User: A phenylalanine sits on a helix at the site this nanobody is modelled against. The target is the periplasmic mercury ion-binding protein from Psychromonas.

Target sequence: MKKIFIILSLLMMANISLAAEQTVSLNVPTMTCPVCPFTVEKALKGVDGVISADVSFVGKMAKVTFDDQKITAAALTAATKNAGYPSTLKN

Starting nanobody: QVQLVESGGGLVQPGGSLRLSCAASGSSIGILIMGWYRQAPGKQRELVAHITSKGGAEYADSVKGRFTISRDNAKNTVYLQMNSLKPEDTAVYYCNEYRLIGYDYSGVHLIYEDSWGQGTQVTVSS

Folding the sequences together gives this model.
Amino acid sequence: MKKIFIILSLLMMANISLAAEQTVSLNVPTMTCPVCPFTVEKALKGVDGVISADVSFVGKMAKVTFDDQKITAAALTAATKNAGYPSTLKN
Amino acid sequence: QVQLVESGGGLVQPGGSLRLSCAASGSSIGILIMGWYRQAPGKQRELVAHITSKGGAEYADSVKGRFTISRDNAKNTVYLQMNSLKPEDTAVYYCNEYRLIGYDYSGVHLIYEDSWGQGTQVTVSS
């Protein structure tokens, strides 16, 4: 009985760990300058829990990978808005 | 202070190729982006292609698959290989660069300078 509960707990913890990273895309239409993506990238990478951010000037978007146990997508849109680049989550 | 010298423009037939070159004078320190813009008569200047210091390239939709931007860091030079040229590619092509000078007190917003070449004419006509 105790050995079965330990195995189930480890499986549950492993499943939680496998779901820890998410990747989302943000629309960032206000990046009207070619260097704007550098500011947006710095703002996103400054959020504790962001693993990577890939920001495109031509696409007016940011592709962000983050630890979903530390933050939600709302932290990402808040960070870009606070940097002067309001963004929305892309479906 | 930074000078950009374009070359390689000219007259070419539809379907032809040209290679534009742009050399930047001075140090390569702080270069964020080098790129090409074009302006046809009566139209707004538009981005054609740019390449970042990390090597990432982006293209306007109208030139994807036909144009290739590349960079030689040792020569501080950017190239635009233009293949399958069309009459609508006729324009003055400008080289530019954006260079980092610093950051604001937040450490997030860049302080930068931009520099532009004089332009080189590309004409695609039979």

How do they meet?

Advisor: That residue, target Phe38, forms a nonpolar patch with Pro34 and Val35, covered by the nanobody's CDR1 and CDR3 loops. CDR2 meets target Ser56, Phe57 and Val58. Numbering is sequential along each chain. All structures and binding outcomes here are computational estimates, not measurements. Each mutant is compared with the parent, the best design so far.

User: What do the nanobody swaps Ile33→Val, Gly107→Asp and Val108→Pro do?

Advisor: Ile33 touches target Pro34, Val35 and Phe38, Gly107 grazes Lys42, and Val108 meets Ala43. The mutant underperforms in silico. Val33 reaches only Phe38, and neither other newcomer makes steady contact, so lost packing may be responsible.

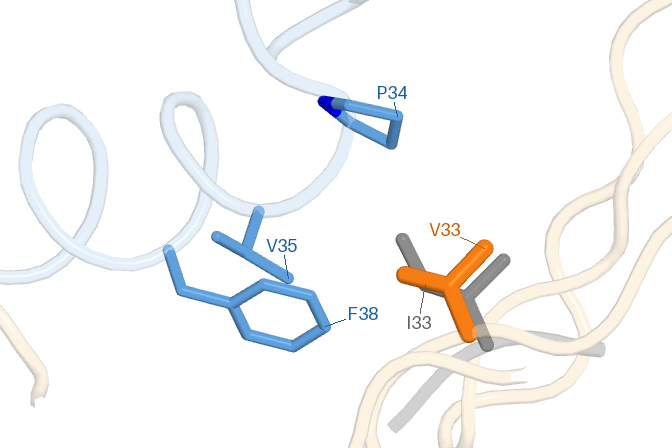
Ile33→Val, with the old side chain gray, the new one orange, and target Pro34, Val35 and Phe38 blue. Here and below, any dashes link polar atoms that lie close in one sampled model; a bond that most other predictions lack is treated as absent in the text.

User: And Ile33→Glu, Tyr59→Leu and Leu110→Pro?

Advisor: Ile33 covers the nonpolar patch, Tyr59 brushes target Val58, and Leu110 lies against Phe38 and Thr39. These swaps are predicted to be severely damaging, leaving no reliable pose. Burying a charge or constraining CDR3 with proline could explain it.

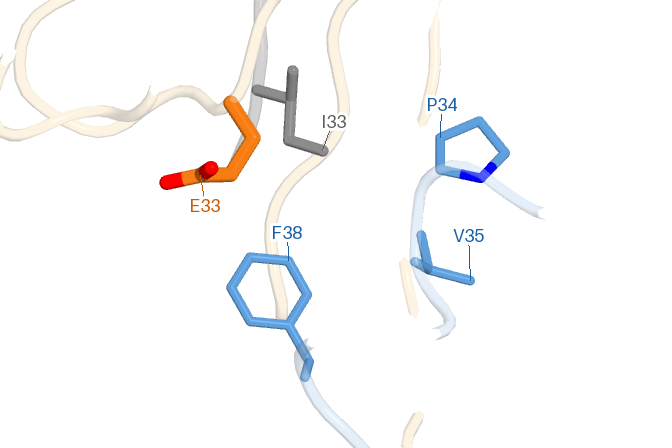
Ile33→Glu beside target Pro34, Val35 and Phe38.

User: What about Tyr98→Gly, His109→Ser and Tyr112→Ser?

Advisor: Both tyrosines touch target Val35, and Tyr98 also meets Pro34. His109 contacts target Thr39 and Ala83, hydrogen-bonding to the latter's backbone. This mutant underperforms badly in silico and cannot be placed with confidence, probably because so much packing surface disappears.

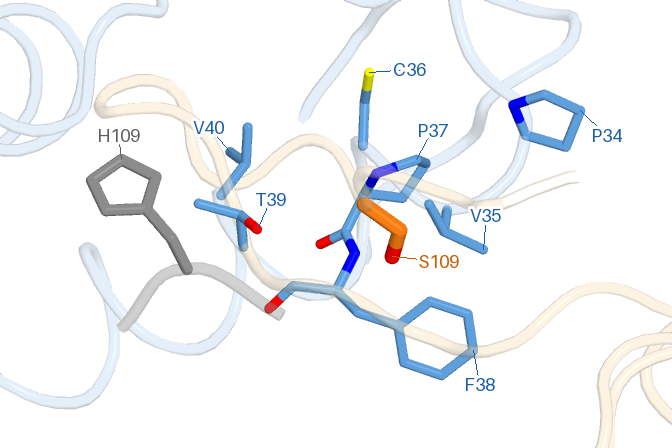
His109→Ser overlaid on the parent's pose, near target Val35, Phe38 and Thr39.

User: How do Lys54→Asn, Tyr59→Phe and Tyr103→Trp fare?

Advisor: Lys54 forms a salt bridge with target Glu41 but sits near the like-charged Lys45. Tyr59 grazes target Val58, and Tyr103 rests on Lys42. The swaps are predicted to be tolerated, without gain, so the parent stays. Asn54 hydrogen-bonds to Glu41 and both rings keep their partners, suggesting an even trade.

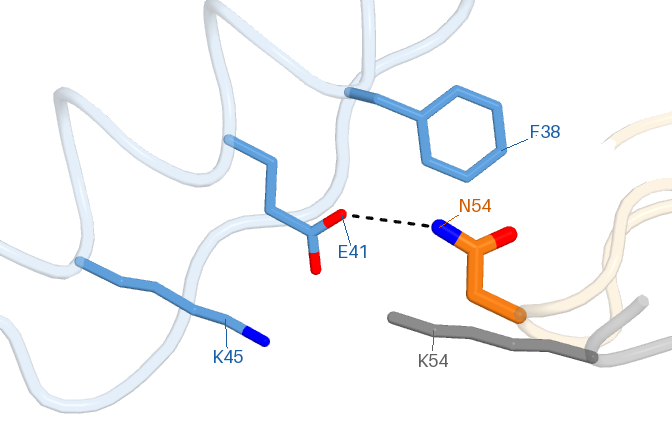
Lys54→Asn with target Phe38, Glu41 and Lys45.

User: Tyr98→Asn with Tyr112→Phe?

Advisor: Both tyrosines lean on target Val35. The pair is predicted to be very damaging, and no dependable complex emerges. Small, polar asparagine probably suits this patch poorly, though neither swap is tested alone.

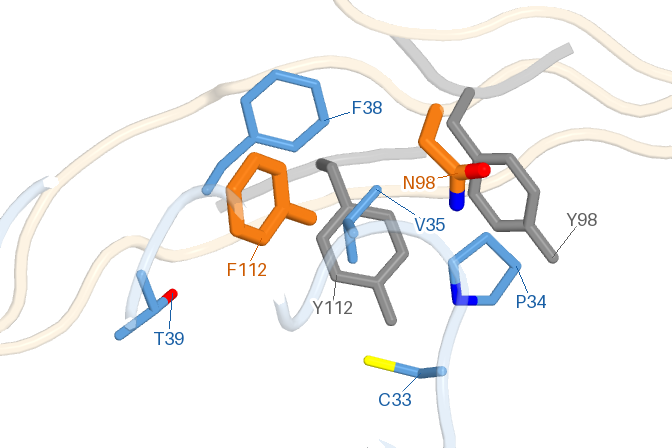
Tyr112→Phe and Tyr98→Asn near target Pro34, Val35 and Phe38.

User: What happens with Leu32→Met, Glu58→Trp and Gly107→Leu?

Advisor: Leu32 touches target Phe38, and Gly107 skims Lys42. Glu58 lies along target Ser56, Phe57 and Val58, hydrogen-bonding to the serine and the backbone of the other two. In silico the mutant greatly underperforms, its placement uncertain. Tryptophan cannot accept hydrogen bonds as a carboxylate does, which may contribute.

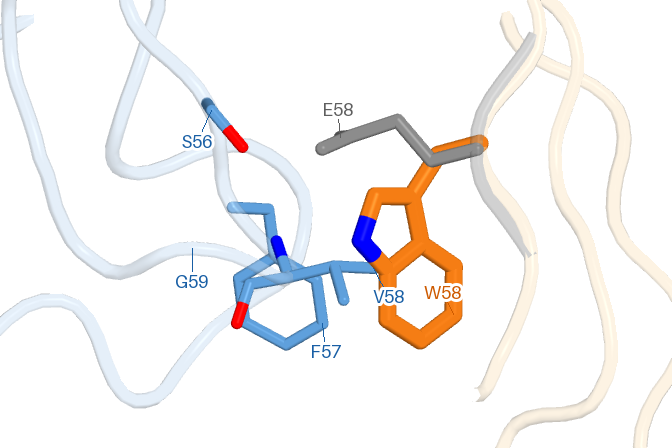
Glu58→Trp on the parent's pose, beside target Ser56 to Gly59.

User: And Tyr103→Thr with Tyr112→Leu?

Advisor: These rings contact target Lys42 and Val35, respectively. Replacing them is predicted to be highly damaging. No convincing pose remains, perhaps because CDR3 loses support in both places.

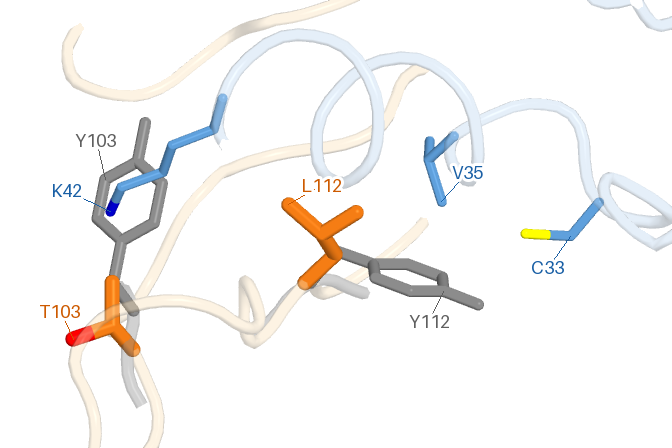
Tyr112→Leu and Tyr103→Thr with target Cys33, Val35 and Lys42.

User: What about Tyr98→Trp and Tyr103→Arg?

Advisor: Tyr98 covers target Pro34 and Val35, while Tyr103 meets Lys42. The mutant underperforms in silico. Trp98 keeps both partners, but Arg103 brings positive charge near Lys42, and nanobody Lys54 loses its salt bridge. Electrostatics is a plausible cause.

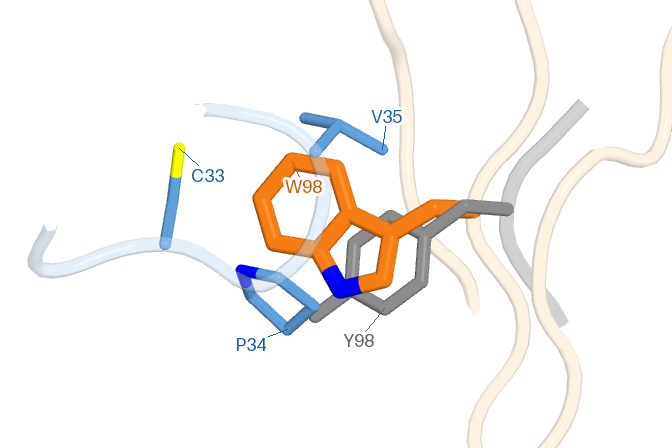
Tyr98→Trp beside target Cys33, Pro34 and Val35.

User: His50→Trp together with Glu58→Phe?

Advisor: Both original residues touch target Phe57, and Glu58 supplies hydrogen bonds. The combination is predicted to be severely damaging, with no trustworthy arrangement. The bulky rings may crowd Phe57 while sacrificing those bonds.

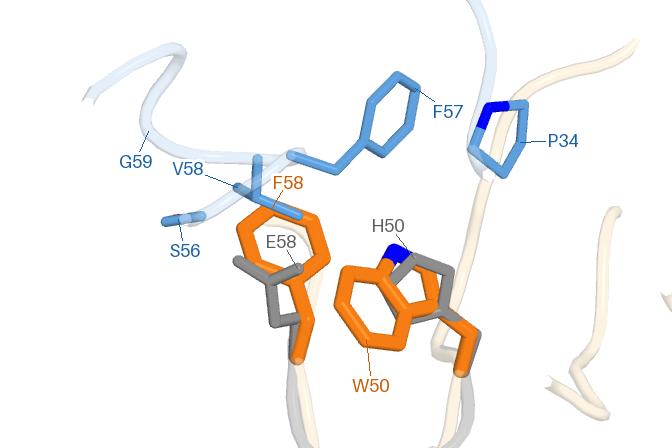
Glu58→Phe and His50→Trp on the parent's pose, near target Pro34 and Ser56 to Gly59.

User: How about Leu32→Arg, Tyr98→Leu and Tyr112→Trp?

Advisor: Leu32 meets target Phe38, and the tyrosines share Val35. This mutant underperforms heavily in silico, and its pose is unresolved. A charge beside Phe38 or altered packing around Val35 could be the cause.

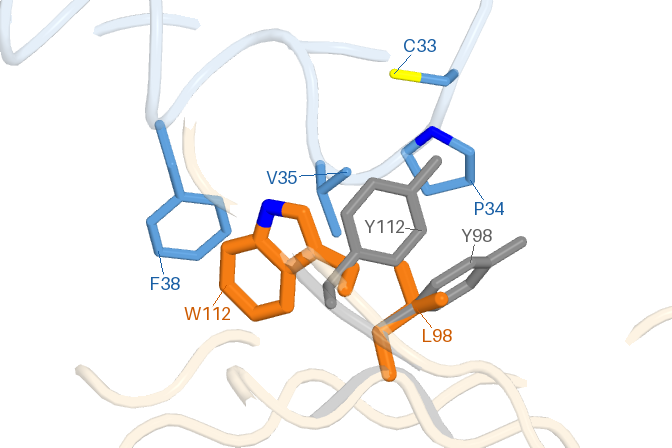
Tyr98→Leu and Tyr112→Trp on the parent's pose, with target Pro34, Val35 and Phe38.

User: Lys54→Trp, His109→Tyr and Tyr112→Leu?

Advisor: Lys54 pairs with target Glu41, His109 touches Thr39 and Ala83, and Tyr112 meets Val35. The set is predicted to be very damaging and yields no credible complex. The salt bridge is impossible, and tyrosine may not reproduce histidine's hydrogen bond.

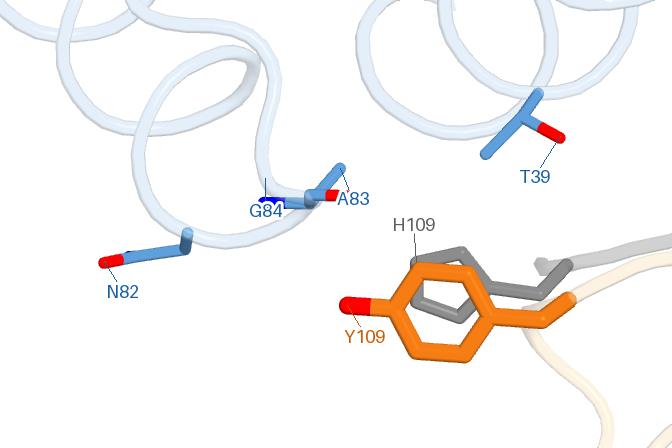
His109→Tyr near target Thr39 and Asn82 to Gly84.

User: What do Tyr59→Asp, Tyr103→Glu and Gly107→Gln do?

Advisor: Tyr59 brushes target Val58, while Tyr103 rests on Lys42 and Gly107 grazes it. In silico this mutant underperforms by a wide margin, without a reliable pose. Offering Lys42 an opposite charge apparently cannot offset the other changes, including the lost rings.

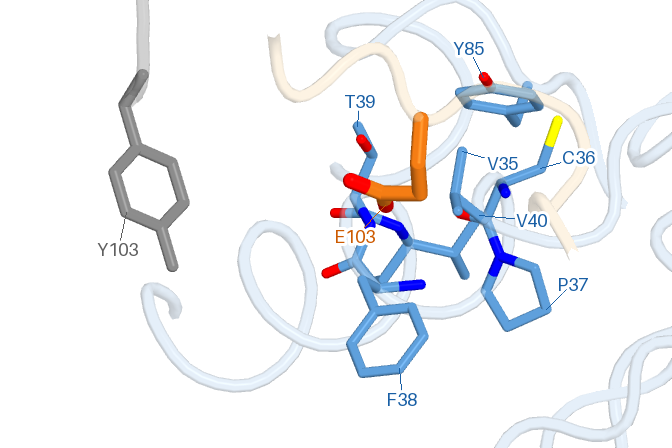
Tyr103→Glu overlaid on the parent's pose, with target Val35 to Val40 and Tyr85.

User: And Tyr103→Asp with His109→Asp?

Advisor: Tyr103 lies on target Lys42, and His109 spans Thr39 and Ala83. These swaps are predicted to be strongly damaging, leaving the placement doubtful. Aspartate is probably too short and polar to replace the rings' packing.

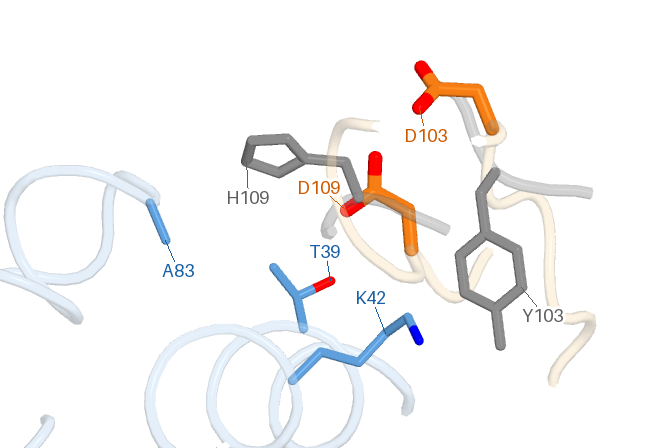
His109→Asp and Tyr103→Asp on the parent's pose, with target Thr39, Lys42 and Ala83.

User: Tyr98→Met with His109→Ala?

Advisor: Tyr98 contacts target Pro34 and Val35, and His109 contacts Thr39 and Ala83. The mutant underperforms in silico. Met98 keeps its partners, but Ala109 only grazes Thr39, so the missing bond to Ala83 may matter.

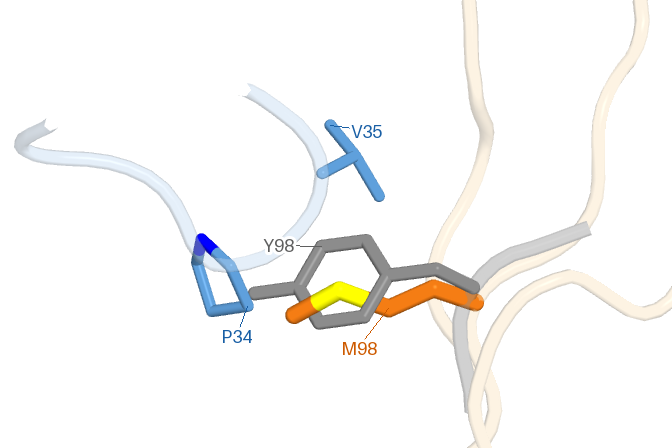
Tyr98→Met beside target Pro34 and Val35.

User: What about Val108→Lys and Leu110→Arg?

Advisor: Val108 sits on target Ala43, and Leu110 on Phe38 and Thr39. The pair is predicted to be severely damaging, with no dependable pose. Long, positive side chains probably suit neither these largely nonpolar contacts nor nearby target Lys42.

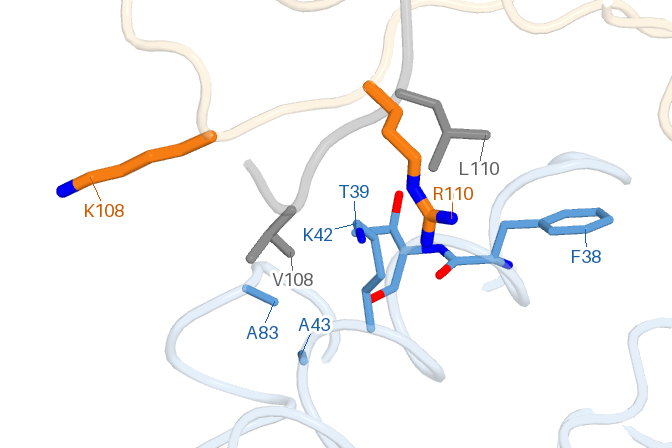
Leu110→Arg and Val108→Lys on the parent's pose, near target Phe38, Thr39, Lys42 and Ala43.

User: Gly107→Leu, His109→Asp and Tyr112→His?

Advisor: Gly107 skims target Lys42, His109 bonds to Ala83, and Tyr112 touches Val35. This mutant greatly underperforms in silico, and its orientation is unclear. Disturbing several CDR3 contacts at once is a likely reason.

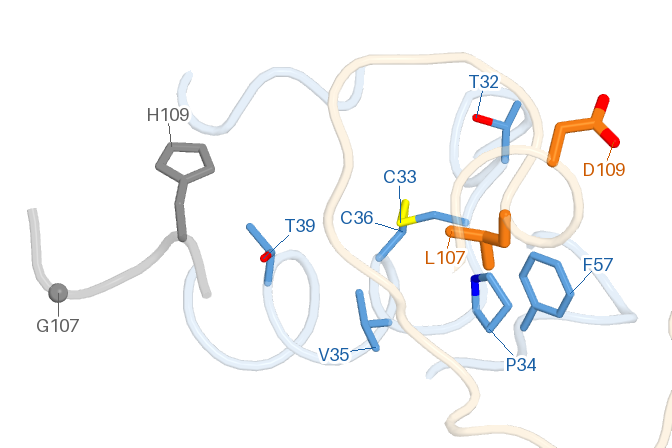
His109→Asp and Gly107→Leu on the parent's pose, with target Thr32 to Cys36, Thr39 and Phe57.

User: How about Leu32→Ile and Ile33→Leu?

Advisor: Both touch target Phe38, and Ile33 also reaches Pro34 and Val35. The mutant outperforms in silico and becomes the parent. Ile32 keeps Phe38, while Leu33 retains only Pro34. Nanobody Val108 gains a backbone hydrogen bond to target Thr39, and Lys54 loses its salt bridge. The nanobody may settle differently, but the contacts do not clearly explain the gain.

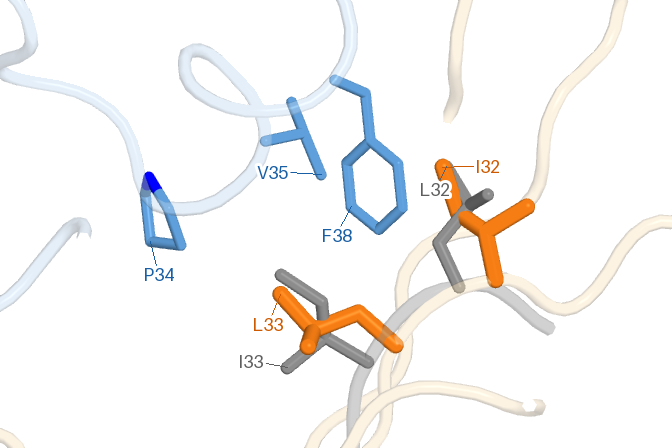
Ile33→Leu and Leu32→Ile beside target Pro34, Val35 and Phe38.

User: From that parent, Tyr59→Phe with Tyr112→Asp?

Advisor: Tyr59 brushes target Val58, and Tyr112 rests on Val35. The swaps are predicted to be damaging, so the parent stays. Phe59 still brushes Val58, but Asp112 finds no stable partner, and nanobody His109 loses its bond to target Ala83. A carboxylate probably makes a poor neighbour for Val35.

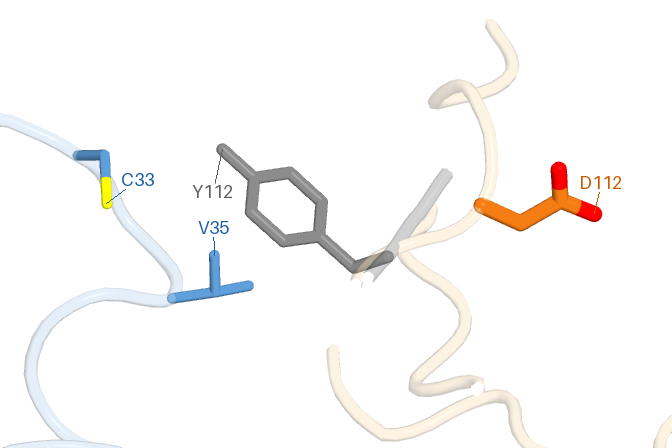
Tyr112→Asp near target Cys33 and Val35.

User: And Tyr98→Phe, Leu110→Val and Tyr112→Ile?

Advisor: Tyr98 covers target Pro34 and Val35, Leu110 meets Phe38 and Thr39, and Tyr112 touches Val35. Together the swaps are predicted to be advantageous, and they are kept. Phe98 and Ile112 retain their partners. Val110 touches Phe38 and makes a backbone hydrogen bond to Thr39, while nanobody Leu33 now reaches Phe38. A closer nonpolar fit seems likely, though no single swap can take the credit.

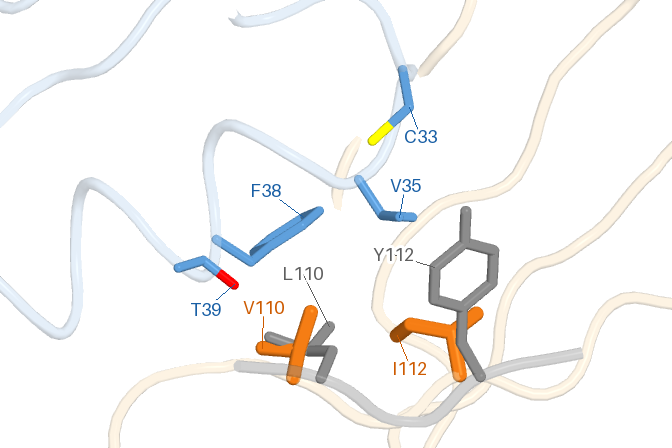
Leu110→Val and Tyr112→Ile with target Cys33, Val35, Phe38 and Thr39.

User: Which design is best overall?

Advisor: The one carrying Leu32→Ile, Ile33→Leu, Tyr98→Phe, Leu110→Val and Tyr112→Ile. It far outperforms the starting nanobody in silico, with a confidently predicted interface.

Final sequence: QVQLVESGGGLVQPGGSLRLSCAASGSSIGIILMGWYRQAPGKQRELVAHITSKGGAEYADSVKGRFTISRDNAKNTVYLQMNSLKPEDTAVYYCNEFRLIGYDYSGVHVIIEDSWGQGTQVTVSS

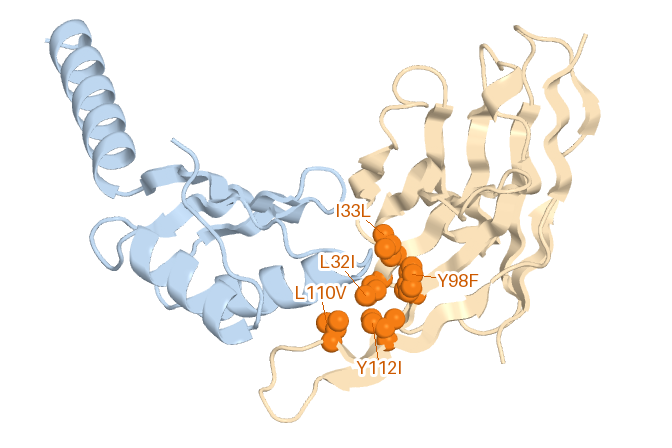
The final complex, with the target pale blue, the nanobody pale orange, and side chains that differ from the start as orange spheres.

User: What does this target want from a binder?

Advisor: The predictions favor nonpolar cover for target Pro34, Val35 and Phe38: branched aliphatic side chains at nanobody positions 32, 33, 110 and 112, with phenylalanine at 98. Shape and context seem to matter, since leucine at 112 appears only in mutants that underperform badly.

Around that core, they favor keeping Leu47 and His50 against target Phe57, Glu58 bonded to the target's Ser56 to Val58 stretch, His109 bonded to target Ala83, Val108 on target Ala43, and an aromatic ring at 103 against target Lys42. The Lys54 salt bridge appears dispensable.

They disfavor charged or small polar residues on the nonpolar patch, proline at 108 or 110, bulky rings at 58, and charge at 103. Because the swaps come in groups, each preference remains an inference.